# Designing a minibinder against PilZ

A leucine on a strand of PilZ, a pilus assembly protein from Lysobacter, is the landmark of this binding site, and both contacting helices of a 67-residue minibinder were modelled against it. The structures described here were all computed, and each effect was inferred by comparing predicted interfaces, not by measurement.

The target sequence was: MSDVDFRSRRHKPRRDVEGRVEVTDCMTGKVVGRIGNLSESGMLLLVDGQLRADALYQLRFDLSSVAPGNDPVQVGAQVLWLDPDAVQGRTWAGLHFIHLPPGQRRRLQAWIERGSG

The starting binder was: RKERFRRALRGQKEYFKEQAPGNWKELARRFLRIAMLNLKDLSEYFGLSEKEVREVIEEVMEEVDRE

Computed backbone of the complex, before any changes:
């Protein structure tokens, strides 16, 4: 019955970003990384420089280069974990969104659903 | 829950000290003012009342002012 609809909202599909989309810290104006993938609730980020686990950030990114018709997104997020593989020179971060304006959330969800199948 | 939120705000404060030592206080205050505009979202995310969220933000603001 409604369990399928309920299950849909519990499964947070992710969509890989197939181009270079930089993420900027709104407060410092500095690029903090590039998006690996997105869901409605979070982001996998390839970190550029350093981030602090557990810290809160105000971030922005622009999907227009890989998803024409999308406006820039500004979102509050927490860094949940870092994968500090210093040997390969790559650090991955998992982020969870705290606040994303409803219009931006709907547009992000639509883009993810079109690409995740 | 309060302590997780406090640590999260302090984490960003320390990040500003590392990234922008010349004006980190101004960035921290601006960030905390933005947090004050988002009490409902923070309350839901951290599982705190809006009053508790406000109290922690004010606490960290005082820390910024003292340092």
């Amino acid at each position: 019955m409604s369990d399928v609809d309920f299950r849909s909202r519990r499964h947070k599909p992710r969509r890989d970003v197939e181009g270079r989309v930089e993420v900027t810290d709104c407060m410092t104006g500095k690029v903090v990384g590039r998006i690996g993938n997105l869901s409605e609730s979070g982001m996998l980020l390839l970190v550029d420089g350093q981030l602090r686990a557990d810290a809160l950030y105000q971030l922005r990114f622009d999907l227009s280069s890989v998803a024409p018709g999308n406006d820039p997104v500004q979102v509050g997020a927490q860094v949940l974990w870092l994968d500090p593989d210093a040997v390969q020179g790559r650090t991955w971060a998992g982020l969870h969104f705290i606040h994303l304006p409803p219009g931006q959330r709907r547009r992000l969800q639509a883009w993810i659903e079109r690409g995740s199948g | 829950r309060k302590e997780r939120f406090r640590r999260a705000l302090r984490g960003q404060k320390e990040y500003f000290k590392e990234q922008a030592p010349g004006n980190w206080k101004e960035l921290a205050r601006r960030f905390l003012r933005i947090a004050m505009l988002n009490l409902k979202d923070l309350s839901e995310y951290f599982g705190l009342s809006e009053k508790e969220v406000r109290e922690v933000i004010e606490e960290v603001m005082e820390e910024v002012d003292r340092e």

That leucine, the target's Leu56, was surrounded by the binder's Phe5, Ala8, Leu9, Gln12, Phe31 and Phe46. Helix 1 of the binder ran on toward the target's Arg52, while helix 2 stretched from the target's Met27 to its Ile98 and His99. Each design below was made from the baseline, meaning the best design so far, and compared with it. All mutations were in the binder.

## Helix 2 beside the target's Met27

Leu27Ile gave a poorer predicted binder, so the starting design remained the baseline. The leucine, in helix 2, had only grazed the target's Met27 and Thr28, whereas isoleucine rested against Met27. The binder's Gln12 and Arg30 also gained hydrogen bonds to the target backbone, so the contacts did not explain the decline. One possibility is that isoleucine, which branches close to the backbone, sat less comfortably in the helix.

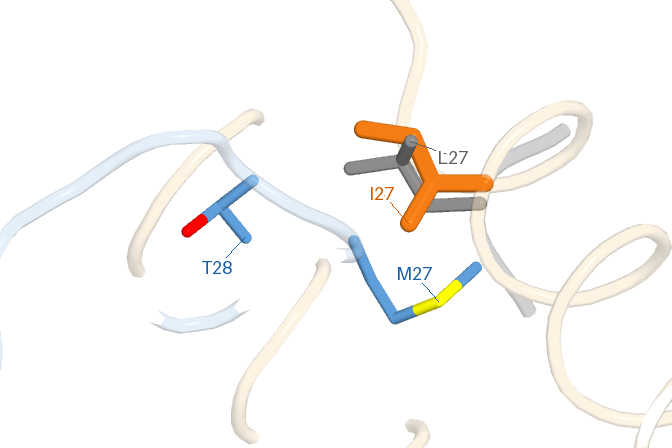
Leu27Ile is shown beside the target's Met27 and Thr28, with the old side chain in gray, the new one in orange and target residues in blue. These views use one predicted model apiece and draw its polar contacts as dashes; the text counts only contacts that most of the models share.

With Phe31Leu, the design became a much poorer predicted binder and was set aside. The phenylalanine in helix 2 had spanned the target's Met27, Leu56 and Tyr57, but leucine reached only Met27. A new hydrogen bond from the binder's Asp41 to the target's His99 did not make up the difference. Being hydrophobic was evidently not enough here, probably because the patch called for a broad, flat ring.

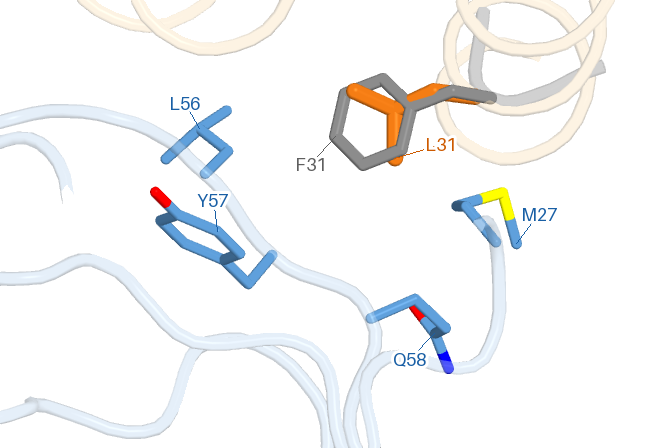
Phe31Leu is shown with the target's Met27, Leu56, Tyr57 and Gln58.

Ile34Thr + Ser49Thr produced a better predicted binder and became the baseline. In helix 2, isoleucine had leaned on the target's Met27, while the smaller threonine only brushed Met27 and Gln58. Position 49, in a loop, had no stable contact with the target either way, and the binder's Asn38 lost its contact with the target's His99. These losses offered no clear reason for the gain. A polar side chain may have suited the neighborhood of Gln58, but neither mutation was tested alone.

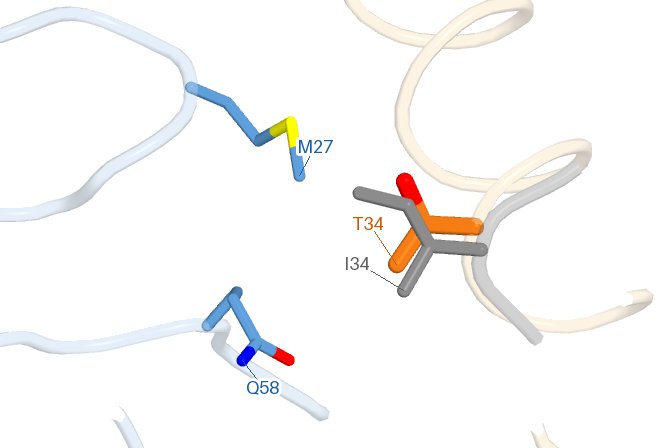
Ile34Thr is shown next to the target's Met27 and Gln58.

## The target's Gln58 and His99

Asn38Gln + Asp41Ser also yielded a better predicted binder, and both helix 2 mutations were carried forward. Glutamine is one carbon longer than asparagine, and where Asn38 had made no lasting contact, Gln38 hydrogen-bonded to the target's Gln58 and lay against His99. Asp41 had rested on that histidine, whereas Ser41 hydrogen-bonded to it and touched the target's Ile98 as well. The binder's Phe31 and Thr34 also settled against Gln58, and its Leu9 against Leu56. The pair may have seated the whole helix more closely, though neither could be credited separately.

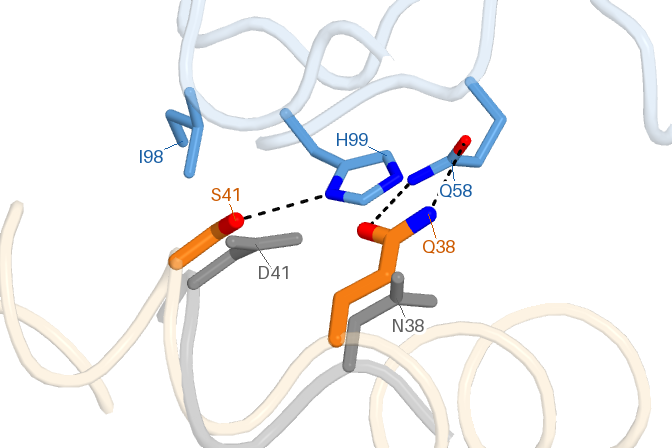
Asn38Gln + Asp41Ser is shown facing the target's Gln58, Ile98 and His99.

Ala35Gln made a much poorer predicted binder and was dropped. The alanine had no persistent contact with the target, yet with glutamine in its place the complex could not be modelled reliably. Position 35 lies one helical turn from both Phe31 and Gln38, on the same face of helix 2. A longer side chain may have crowded the interface or the binder's own core, although no contacts were available to confirm this.

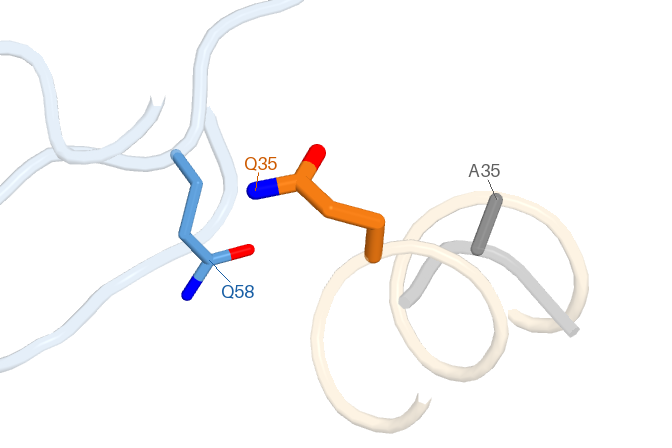
Ala35Gln is shown near the target's Gln58.

## Around the target's Arg52 and Leu56

Glu18Gly + Phe31Lys resulted in a much poorer predicted binder, and the baseline stood. Glycine removed the salt bridge between helix 1 and the target's Arg52, and it also tends to loosen helices. Lys31 still lay along the target's Met27, Leu56 and Tyr57 and hydrogen-bonded to the Leu56 backbone, but it lost Gln58 and brought a charge into a largely nonpolar patch. Elsewhere, the binder's Tyr15 left the target's Leu51, its Tyr45 stopped resting on Gln78, and its Phe46 shifted from Leu56 to Ile98. Either mutation could have done the damage.

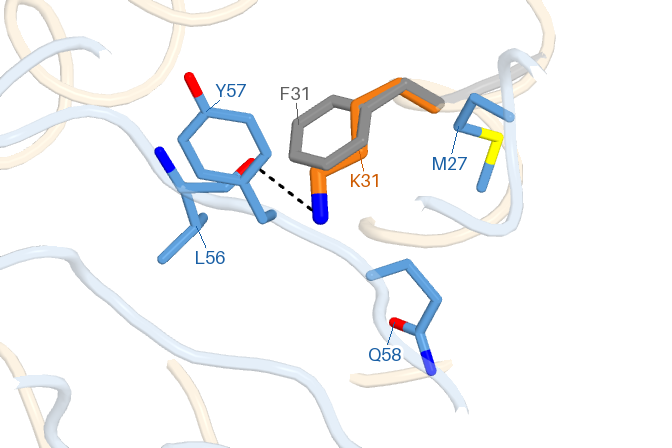
Phe31Lys is shown among the target's Met27, Leu56, Tyr57 and Gln58.

The design carrying Arg4Gln + Tyr15Phe, both in helix 1, was a poorer predicted binder and was not kept. Arg4 had only skimmed the target's Gln78, and glutamine made no stable contact. Phe15 covered the target's Leu51, Arg52 and Tyr57 just as tyrosine had. The contacts said little about the cause, which could have been the lost positive charge, the lost hydroxyl or both.

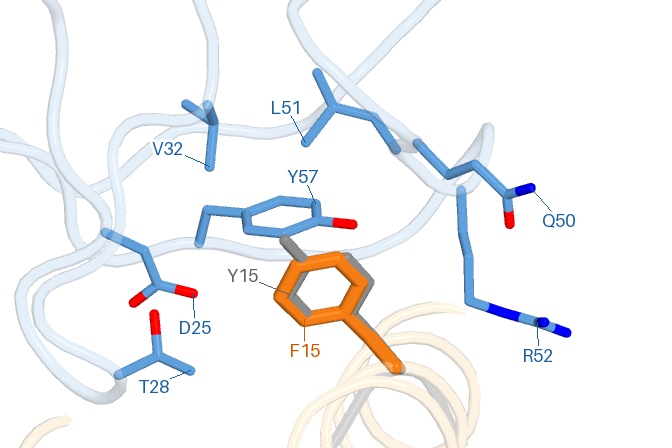
Tyr15Phe is shown with the target's Asp25, Thr28, Val32, Gln50, Leu51, Arg52 and Tyr57.

A much poorer predicted binder came from Ala8Met + Glu14Tyr, which was discarded. In the baseline, these helix 1 residues had lain against the target's Leu56 and Arg52, respectively. The variant had no dependable placement on the target. Methionine may have been too large for the space beside Leu56, and tyrosine removed a negative charge next to an arginine, but the two effects could not be separated.

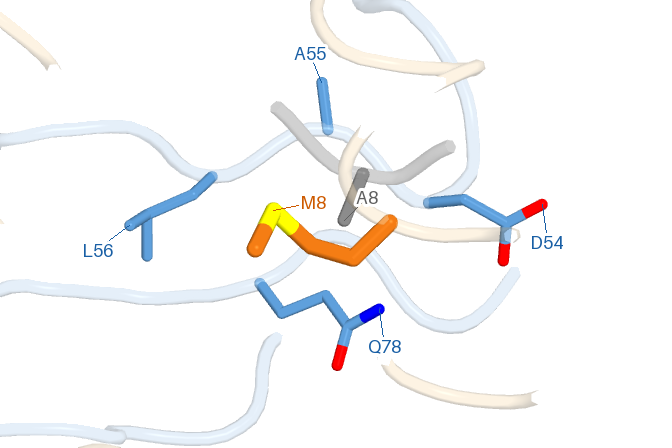
Ala8Met is shown beside the target's Asp54, Ala55, Leu56 and Gln78.

Glu18Ile + Phe31Tyr likewise gave a much poorer predicted binder and left the baseline in place. Isoleucine gave up the salt bridge to the target's Arg52 for a glancing contact with Gln50. Tyr31 kept the target's Met27 and Leu56 and hydrogen-bonded to the Leu56 backbone, but lost Tyr57 and Gln58. The binder's Leu9, Glu14 and Tyr15 also came away from Leu56, Arg52 and Leu51, respectively. The added hydroxyl may have displaced the ring, though the missing salt bridge could equally have loosened helix 1.

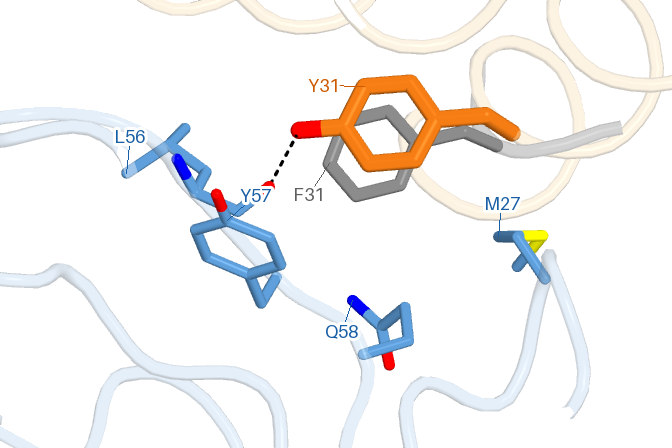
Phe31Tyr is shown against the target's Met27, Leu56, Tyr57 and Gln58.

Gln12Ser led to a better predicted binder and was adopted as the baseline. The glutamine in helix 1 had lain across the target's Leu56 and Tyr57, whereas serine hydrogen-bonded to the backbone of Leu56. The gain came even though the binder's Gly11 lost its backbone hydrogen bond to the target's Arg52. A short side chain probably let the helix meet the strand's polar backbone without having to accommodate a long, flexible glutamine.

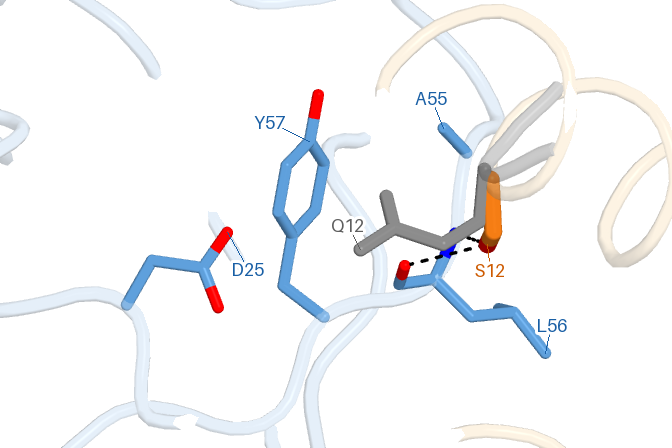
Gln12Ser is shown with the target's Asp25, Ala55, Leu56 and Tyr57.

## Across the site, from the target's Met27 to His99

Gln38Asn left the design about as good a predicted binder as before, and glutamine was retained. Asparagine still touched the target's His99 but no longer hydrogen-bonded to Gln58. That bond therefore seemed dispensable in this setting, and unlikely by itself to explain the earlier gain from Asn38Gln + Asp41Ser.

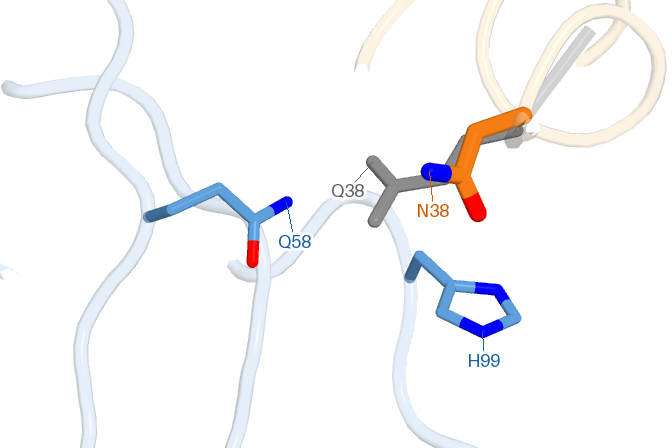
Gln38Asn is shown near the target's Gln58 and His99.

Leu42Val made no appreciable difference to predicted binding, so leucine stayed. The leucine in helix 2 had rested on the target's Ile98, which the shorter valine hardly reached. Close packing at this spot apparently mattered little, perhaps because the binder's Ser41 and Tyr45 also covered Ile98.

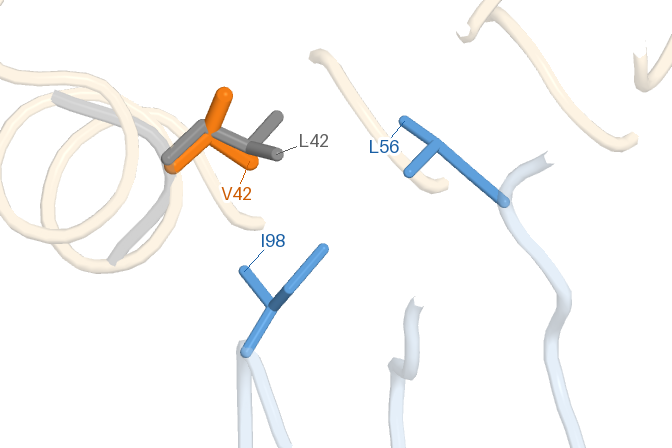
Leu42Val is shown with the target's Leu56 and Ile98.

Gly11Ala + Tyr15Trp was neither a better nor a poorer predicted binder, and it was not carried forward. In helix 1, alanine settled on the target's Ala55, which glycine had only brushed. Tryptophan kept the tyrosine's contacts with the target's Leu51, Arg52 and Tyr57, extended to Asp25, Thr28 and Val32, and hydrogen-bonded to the Gln50 backbone. There was evidently room for a larger ring, but the cost of covering polar groups may have offset the wider contact.

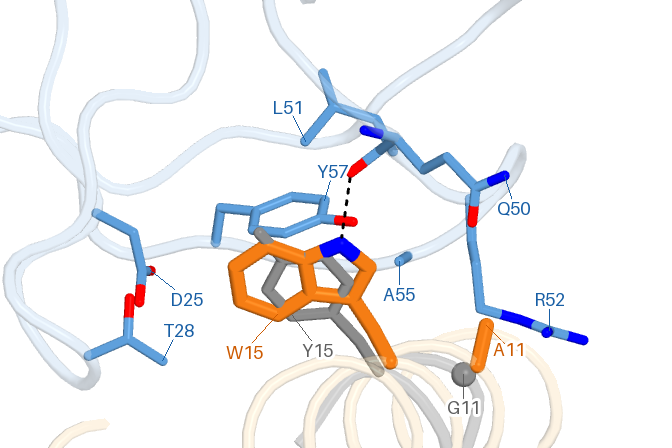
Gly11Ala + Tyr15Trp is shown with the target's Asp25, Thr28, Gln50, Leu51, Arg52, Ala55 and Tyr57.

Phe5Trp + Phe31Glu turned the baseline into a much poorer predicted binder and was rejected. Both phenylalanines had contacted the target's Leu56, one from each helix, and Phe31 had also covered Met27, Tyr57 and Gln58. The variant's position on the target was too uncertain to yield new contacts. Burying a carboxylate in a nonpolar patch was a plausible cause, though the bulkier Trp5 may have contributed.

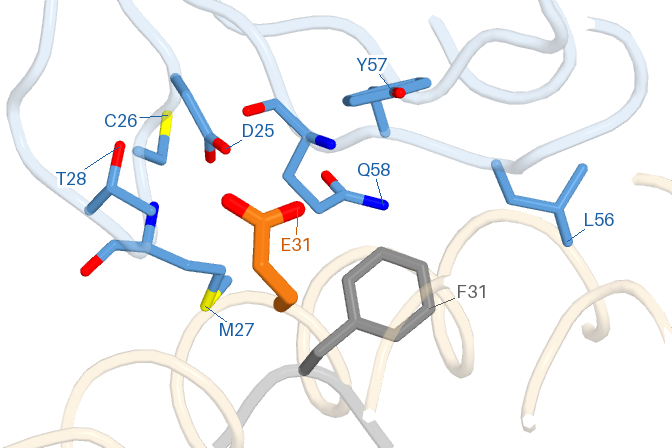
Phe31Glu, with the variant laid onto the baseline's pose, is shown among the target's Asp25, Cys26, Met27, Thr28, Leu56, Tyr57 and Gln58.

With Tyr45Trp, the design was a comparable predicted binder, and the baseline was unchanged. Tryptophan at this helix 2 position preserved the hydrogen bond to the target's Gln78 and the packing against His96 and Ile98, though it no longer lay against Gln78. Both side chains combine an aromatic surface with a hydrogen-bond donor, which may be why they were interchangeable.

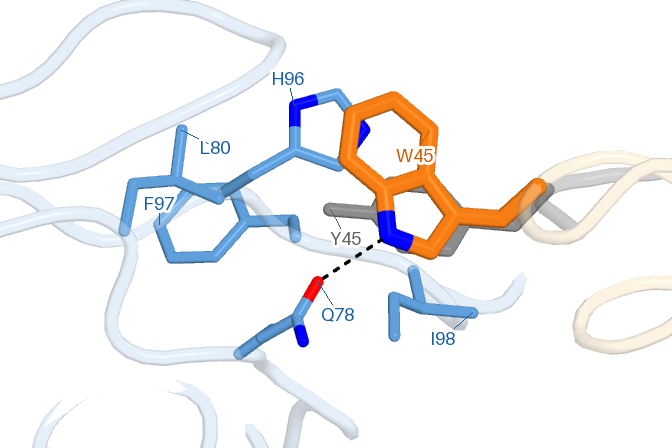
Tyr45Trp is shown beside the target's Gln78, Leu80, His96, Phe97 and Ile98.

Phe16Leu + Ser41Asp gave an essentially equivalent predicted binder and was not adopted. In helix 1, phenylalanine had covered the target's Met27 and Thr28, while leucine only skimmed them and Asp25. The binder's Leu27 gained contact with Met27, perhaps compensating. Asp41 matched serine, touching the target's Ile98 and His99 and hydrogen-bonding to the histidine, which suggested that either short polar residue could serve.

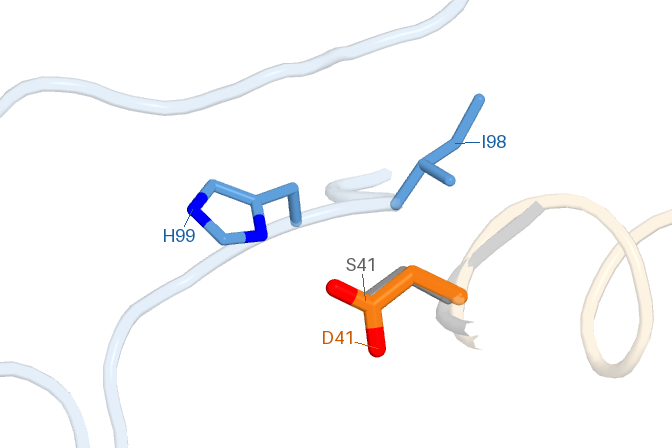
Ser41Asp is shown facing the target's Ile98 and His99.

## What PilZ wants from a binder

The best design overall carried Gln12Ser + Ile34Thr + Asn38Gln + Asp41Ser + Ser49Thr. It was a much better predicted binder than the starting design, and its interface was modelled with confidence.

Its sequence was: RKERFRRALRGSKEYFKEQAPGNWKELARRFLRTAMLQLKSLSEYFGLTEKEVREVIEEVMEEVDRE

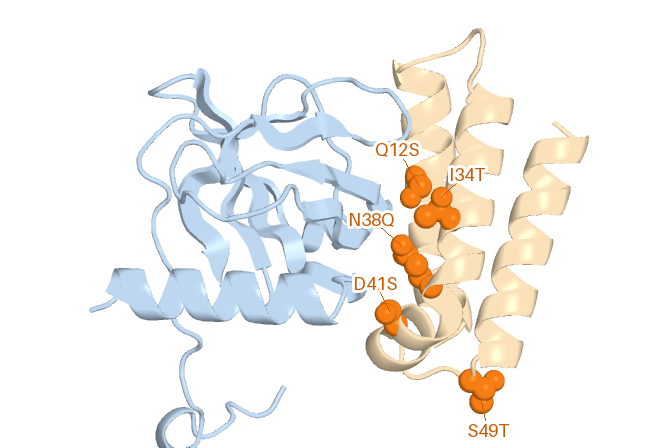
The whole final complex is shown with the target in pale blue, the binder in pale orange and the side chains that differ from the start as orange spheres.

The predictions favored a nonpolar center, with the binder's Phe31 spanning the target's Met27, Leu56, Tyr57 and Gln58. Every design that replaced this ring fared much worse, although only leucine was tested alone. The binder's Phe5, Ala8, Leu9 and Phe46 completed the shell around Leu56, and Ser12 supplied a short polar link to its backbone.

Toward the target's Arg52, the favored binder kept Glu14, Tyr15 and the salt-bridging Glu18, though none was changed in isolation. Along the target's Gln58, Ile98 and His99, the predictions favored a polar face on helix 2, with threonine at 34, an amide at 38 and serine or aspartate at 41. Either tyrosine or tryptophan suited position 45, and position 42 accepted leucine or valine.

The predictions argued against shrinking Phe31, putting isoleucine at 27 or replacing Ala35 with a long side chain such as glutamine. Less certainly, they disfavored polar or charged groups at 31, extra bulk at 5 or 8, and removal of the acidic residues facing the target's Arg52.